# Nanobody variants against an acylphosphatase

The target was an acylphosphatase from the Terrabacteria group: MEKIRKHIIFRGSVQGVGFRYTAYYAAQQYGVSGWVRNLYDGSVEAEFEGTQADIDSTVACIDNGRFIRIESMEVERIPTEGGSVFSIR

Starting nanobody, numbered sequentially along the chain: EVQLVESGGGLVQPGGSLRLSCAASGFTLSSIKYIGWVRRAPGKGEELVAYINPKSGSTWYADSVKGRFTISADISKNTAYLQMNSLRVEDTAVYYCARLFISNPGNYVFLYWGQGTLVTVSS

A model of the two together, with the target as the first chain:
């Protein structure tokens, strides 16, 4: 299965609600590499690299977070980097 | 618990018709912006087939199925449908229903994939 990389801006109730920790653990569960960070405008920015299914599963796991409310995503496919680590920035 | 359950697949001859169903539970179709269908054929990647905004009725179709497939949603039954007419051998795939977040046709995320339903078009 081909690996792809997506850049996503998450908007909604996404800061101060455990988003980055949930993303970190979900990415570990599905073998997704990349990173996640808070932006000053209240949104969360992330890059996920993995199969389409693993990225979708990671985001679904984040969406199931108790206090997380994703209202929109700005999604862009970007070139892969080949990394194996998912980090919080 | 959020679930999407696909049904209605089967074996059909070229030129035939099938109607796929996607029953949602754990959320209402009126609470989401888009629900859609993606298909996966052996040895190929996934293809976004169609999606609908259940509340407004606004639809989108891939060029490969436009004019032959019709997506619809029945909010009262919490179910989306894909009517597939004039089926071709190349439509053979496992069809999945999913909640869709989309910026444009090339940049999307599917959530809450069902188990899929197999459609086989063979003479």
């Amino acid at each position: 299965m081909e690996k792809i990389r997506k850049h996503i801006i998450f908007r909604g109730s996404v800061q101060g609600v455990g988003f980055r920790y949930t993303a970190y653990y979900a990415a570990q569960q599905y073998g997704v590499s990349g990173w996640v960070r808070n932006l000053y405008d209240g949104s969360v920015e992330a890059e996920f690299e993995g199969t389409q299914a693993d990225i979708d599963s990671t985001v679904a796991c984040i969406d199931n977070g108790r206090f997380i409310r994703i209202e929109s995503m700005e999604v862009e496919r970007i070139p892969t980097e080949g990394g194996s680590v998912f980090s919080i920035r | 618990e959020v679930q999407l359950v696909e049904s209605g697949g089967g074996l059909v001859q070229p030129g035939g018709s099938l109607r796929l169903s996607c029953a949602a539970s754990g959320f209402t179709l009126s609470s989401i912006k888009y629900i859609g269908w993606v298909r996966r054929a052996p040895g190929k990647g996934e293809e976004l087939v169609a999606y609908i905004n259940p509340k407004s009725g606004s639809t989108w179709y891939a060029d490969s199925v436009k004019g032959r497939f019709t997506i619809s949603a029945d909010i009262s039954k919490n179910t989306a449908y894909l009517q597939m007419n004039s089926l071709r051998v190349e439509d053979t795939a496992v069809y999945y229903c999913a909640r869709l977040f989309i910026s444009n046709p090339g940049n999307y995320v599917f959530l809450y994939w069902g188990q899929g339903t197999l459609v086989t078009v063979s003479s």

Nothing was measured in a laboratory: the structures and the effect of every edit were computer predictions.

1. Leu111Phe enlarged a hydrophobic side chain in the binder's CDR3 loop. The starting design had no reliable placement on the target, so the leucine's contacts were unknown. The variant ranked worse. It could not be placed either, leaving the loss unexplained.

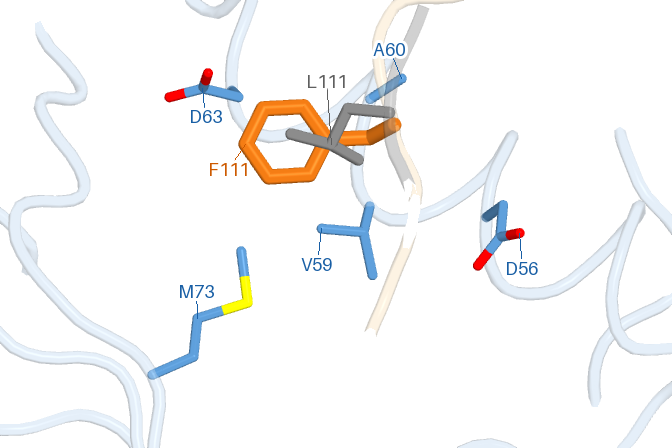
Leu111Phe near target Val59, Ala60 and Met73, with the old side chain gray, the new one orange and target residues blue. In every panel, a dashed line is a polar contact in that particular model; the text counts only contacts that most of the models share.

2. Val109Ile/Leu111Gly lengthened one CDR3 side chain and removed another, neither with known contacts. Predicted binding was weaker than for the start. The binding mode remained uncertain, and the two effects could not be separated.

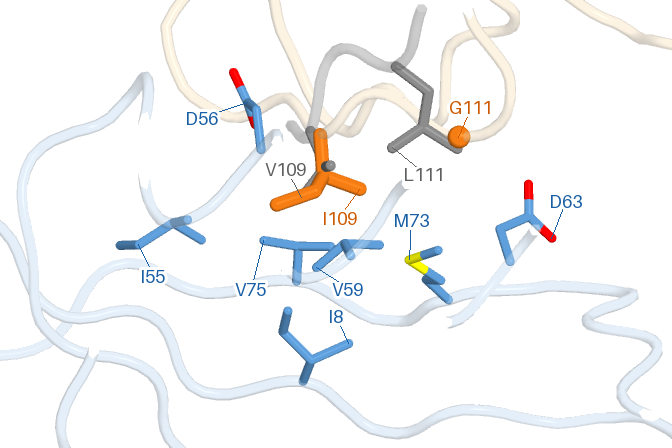
Val109Ile/Leu111Gly near target Val59, Met73 and Val75.

3. Asn107Thr replaced a CDR3 amide, also without known contacts, with a branched side chain bearing a hydroxyl. This ranked far better and became the best design so far. The binder now had a defined position, with Thr107 against the target's strand residues Val75, Glu76 and Arg77. Threonine's preference for an extended backbone may have helped this version of the loop lie along the strand.

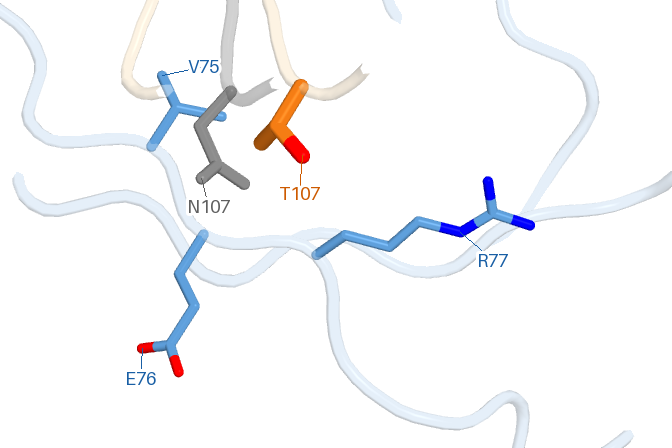
Asn107Thr beside target Val75, Glu76 and Arg77.

4. Thr107Ile made the residue touching target Val75, Glu76 and Arg77 larger and nonpolar while keeping its branching. Predicted binding was far weaker, and the binder lost its defined position. Branching alone was evidently insufficient, and this partly charged patch may prefer a polar neighbor.

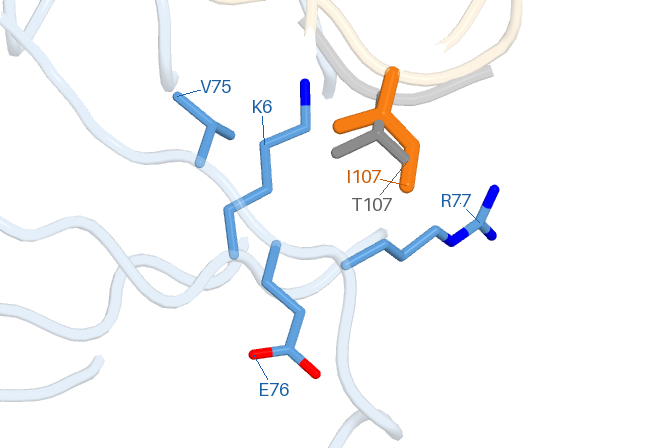
Thr107Ile, overlaid on the earlier design's pose, near target Lys6, Val75, Glu76 and Arg77.

5. Thr107Phe put an aromatic ring where threonine met the same three target residues. It ranked far worse, so threonine stayed. No dependable complex emerged, again suggesting that hydrophobic bulk suited this spot poorly.

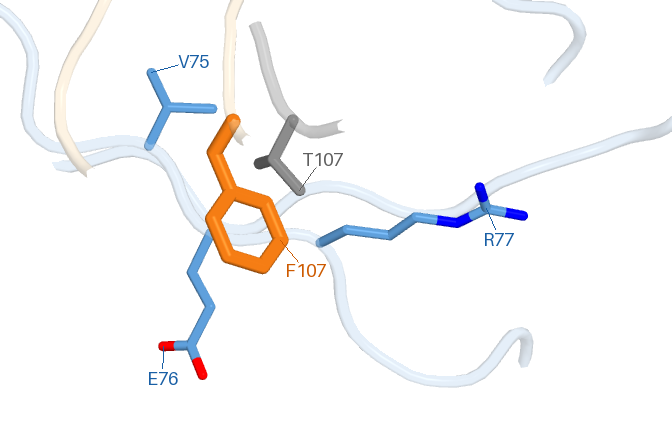
Thr107Phe beside target Val75, Glu76 and Arg77.

6. Thr107Asp/Phe110Ala added a negative charge at that strand contact and trimmed Phe110, a CDR3 residue with a backbone hydrogen bond to target Asp56. Predicted binding was stronger, and both edits were carried forward. Asp107 touched only Arg77, while Ala110 kept the backbone bond. Binder Leu111 gained contact with target Ala60, binder Trp113 replaced Tyr112 against Asp56, and binder Arg40 let go of target Ala53. Either attraction to the positive Arg77 or a resettling along the target's helix could have brought the gain.

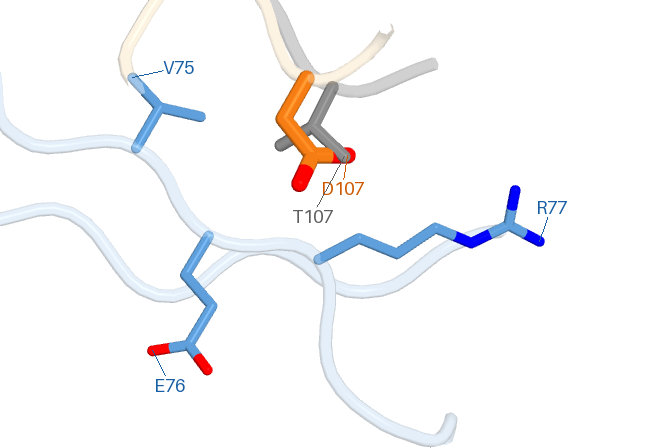
Thr107Asp beside target Val75, Glu76 and Arg77.

7. Pro54Leu/Asp107Glu changed a CDR2 proline that had no lasting target contact and lengthened the acid resting on target Arg77. The pair ranked better and became the best design so far. Leu54 made no consistent contact either, but Glu107 lay against Val75, Glu76 and Arg77 and hydrogen-bonded to the Arg77 backbone. Glutamate's longer reach was a plausible cause, though an indirect effect of Leu54 could not be excluded.

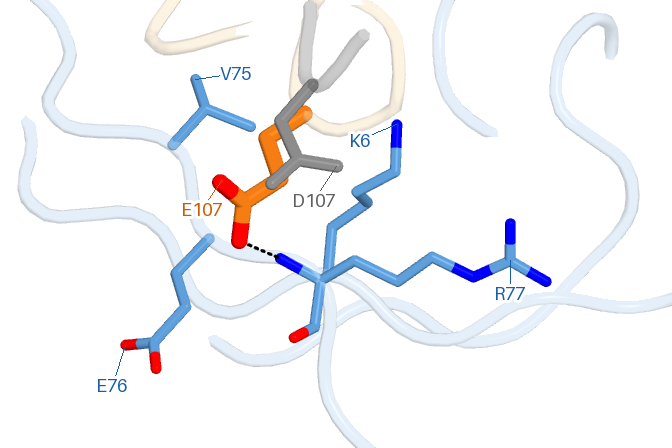
Asp107Glu near target Lys6, Val75, Glu76 and Arg77.

8. Glu107Thr returned threonine in place of the glutamate that spanned those strand residues and bonded to the Arg77 backbone. Predicted binding became far weaker, with no trustworthy placement. This sequence differed from variant 3 only by Leu54 and Ala110, so threonine's value apparently depended on one or both of those positions.

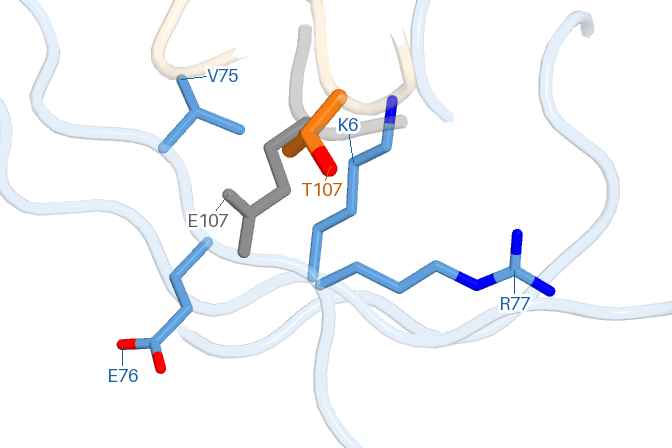
Glu107Thr near target Lys6, Val75, Glu76 and Arg77.

9. Asn104Thr altered a CDR3 residue that had no regular contact with the target. The variant ranked far worse. Thr104 had none either, but binder Glu107 lost its contact with target Val75, and binder Trp113 gained a hydrogen bond to target Asp63. These small shifts did not explain so large a drop; asparagine may have supported the loop's shape.

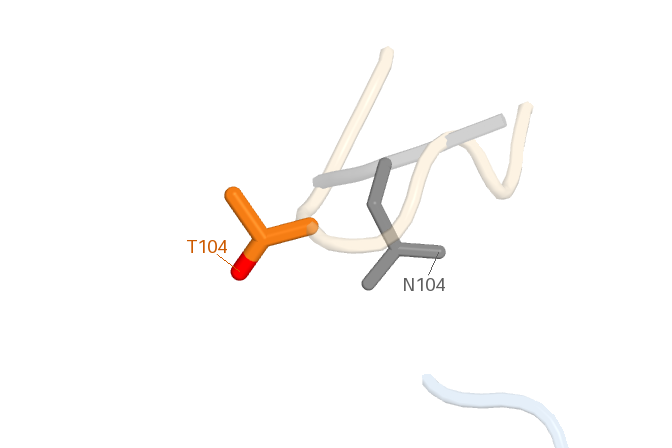
Asn104Thr, with no target residue close enough to be drawn.

10. Tyr108His put a smaller, more polar ring at a CDR3 position that rested on target Gln52 and made backbone hydrogen bonds to Gln52 and Lys6. The result was far weaker predicted binding. His108 kept the Lys6 bond but lost both links to Gln52. Binder Glu107 also lost its bond to the Arg77 backbone, while binder Ser103 came against target Val75. Tyrosine's larger ring probably helped seat this stretch of the loop.

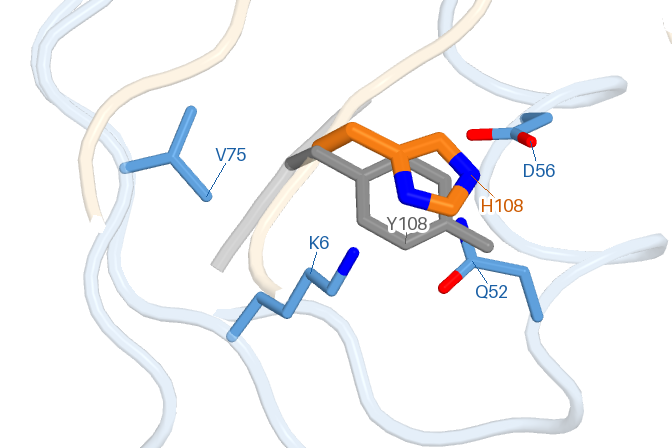
Tyr108His near target Lys6, Gln52, Asp56 and Val75.

11. Tyr108Phe/Leu111Ala removed the hydroxyl from the ring on target Gln52 and shortened the leucine lying on target Val59, Ala60 and Met73. It ranked far worse and could not be positioned with confidence. Alanine likely left that hydrophobic patch poorly covered, but the missing hydroxyl may also have mattered.

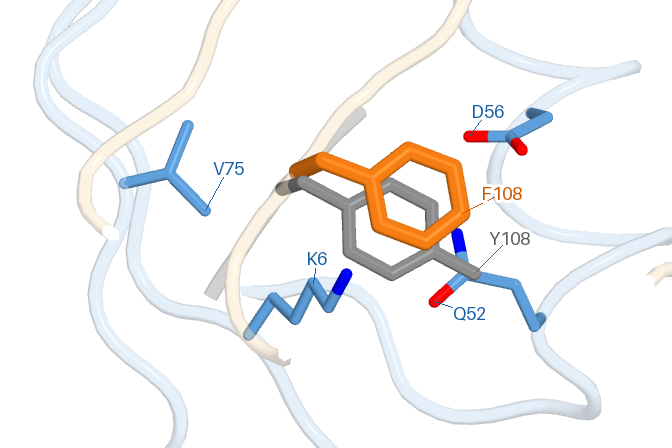
Tyr108Phe near target Lys6, Gln52, Asp56 and Val75.

12. Glu107Lys/Tyr108Ile reversed the charge beside target Arg77 and replaced the tyrosine linked to target Lys6 and Gln52. Binding was predicted to be far weaker, and no clear arrangement formed. Lysine may have been repelled by Arg77, or isoleucine may have been a poor substitute for the flat ring.

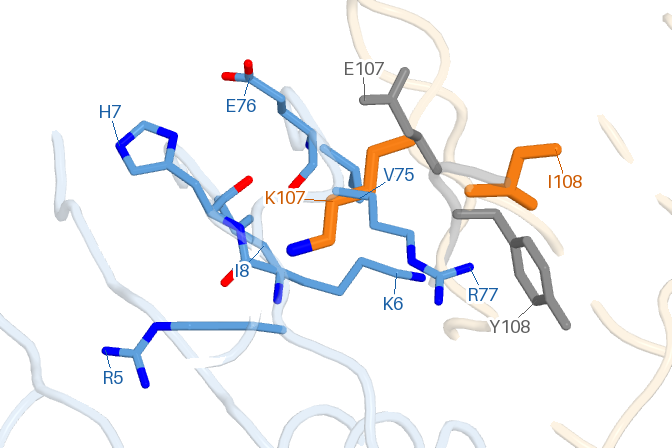
Glu107Lys/Tyr108Ile, overlaid on the earlier design's pose, near target Lys6, Val75, Glu76 and Arg77.

13. Phe101Tyr/Tyr108Asp added a hydroxyl to the CDR3 ring touching target Ser72 and Met73, and exchanged the tyrosine on target Gln52 for a short acid. The variant ranked far worse, with its position unresolved. Losing Tyr108 was a likely cause, given variant 10, but the effect of Tyr101 alone remained unknown.

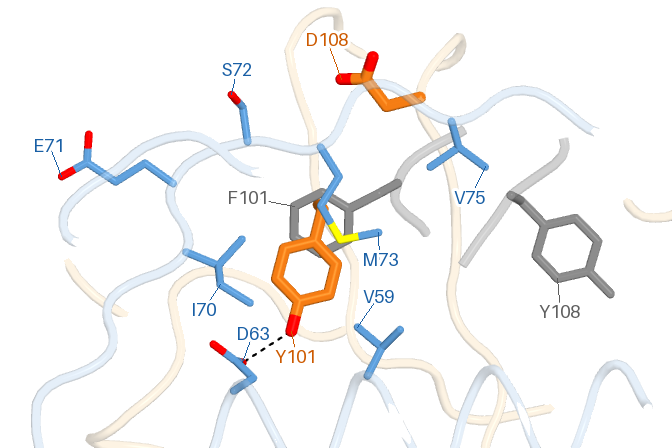
Phe101Tyr/Tyr108Asp, with target Glu71, Ser72, Met73 and Val75.

14. Phe101Trp enlarged the ring against target Ser72 and Met73. Predicted binding was far weaker. Trp101 kept both contacts and also reached Glu71, but binder Leu111 came away from Met73. The bigger ring may have shifted the loop, gaining a peripheral contact at the expense of a central hydrophobic one.

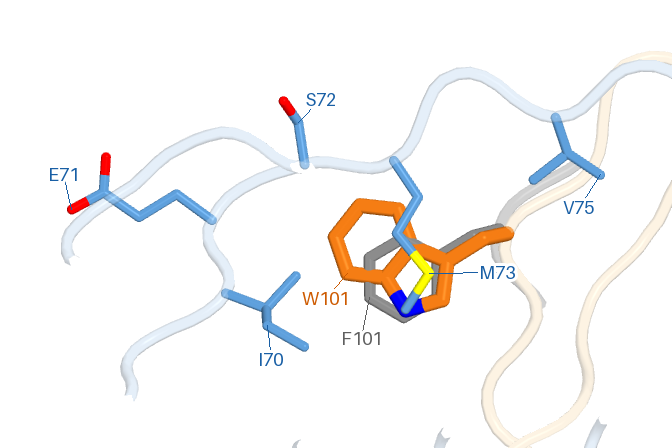
Phe101Trp beside target Glu71, Ser72 and Met73.

15. Phe101Trp/Leu111Phe enlarged two side chains that shared target Met73, the leucine also covering Val59 and Ala60. This ranked far worse than the best design so far and gave no convincing complex. Crowding was a plausible reason, although Trp101 had already caused a large loss by itself.

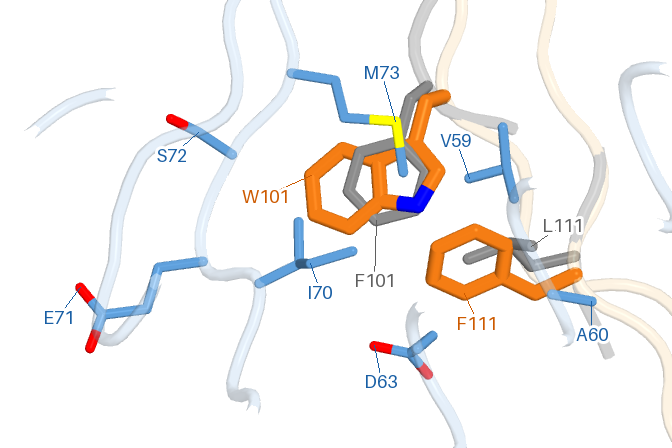
Phe101Trp/Leu111Phe near target Val59, Ala60, Ser72 and Met73.

16. Leu111Asn replaced the leucine on target Val59, Ala60 and Met73 with a polar residue of similar size. Predicted binding was far weaker, and the binder's placement became uncertain. An amide would probably have had to shed water there without finding hydrogen-bond partners among those nonpolar side chains.

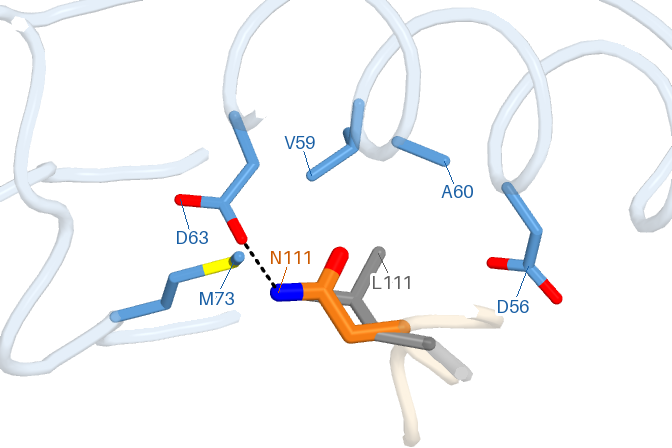
Leu111Asn near target Val59, Ala60 and Met73.

The best design overall was variant 7, which differed from the start by Pro54Leu/Asn107Glu/Phe110Ala: EVQLVESGGGLVQPGGSLRLSCAASGFTLSSIKYIGWVRRAPGKGEELVAYINLKSGSTWYADSVKGRFTISADISKNTAYLQMNSLRVEDTAVYYCARLFISNPGEYVALYWGQGTLVTVSS

It ranked far better than the start, with moderate confidence in its predicted interface.

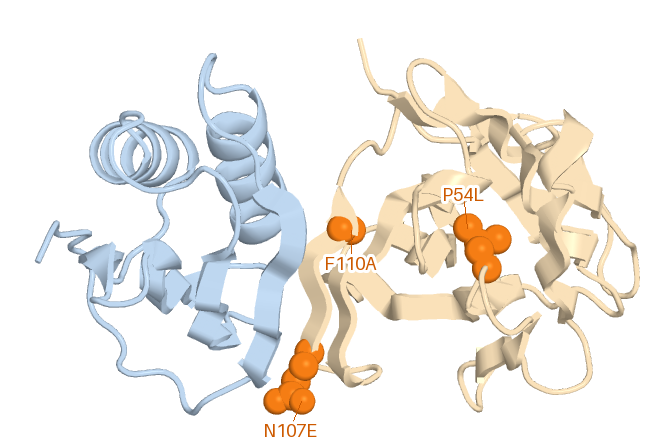
The final complex, with the target pale blue, the binder pale orange and side chains that differ from the start as orange spheres.

The predictions favored a CDR3 that bridged the target's strand from Ser72 to Arg77 and its helix from Gln52 to Ala60. Binder Phe101, Val109 and Leu111 formed a hydrophobic cluster around target Met73. Hydrogen bonds ran from binder Ser103 and Glu107 to the strand's backbone, from the Tyr108 backbone to target Lys6 and Gln52, and from the Ala110 backbone to target Asp56. In the binder's framework, Trp113 rested on Asp56, and Glu46 touched Gln52 while lying near the like-charged Asp56, a possible liability that went untested.

The preferred side chains were a long acid at 107, tyrosine at 108, phenylalanine at 101 and leucine at 111, with alanine sufficient at 110. Asn104 was worth keeping despite its lack of steady contact. The predictions argued against hydrophobic bulk at 107, histidine at 108, tryptophan at 101, and a polar or aromatic residue at 111. Threonine at 107 helped only in the starting background. Lysine at 107, other replacements at 108 and very small residues at 111 also fared poorly, though only paired edits tested them.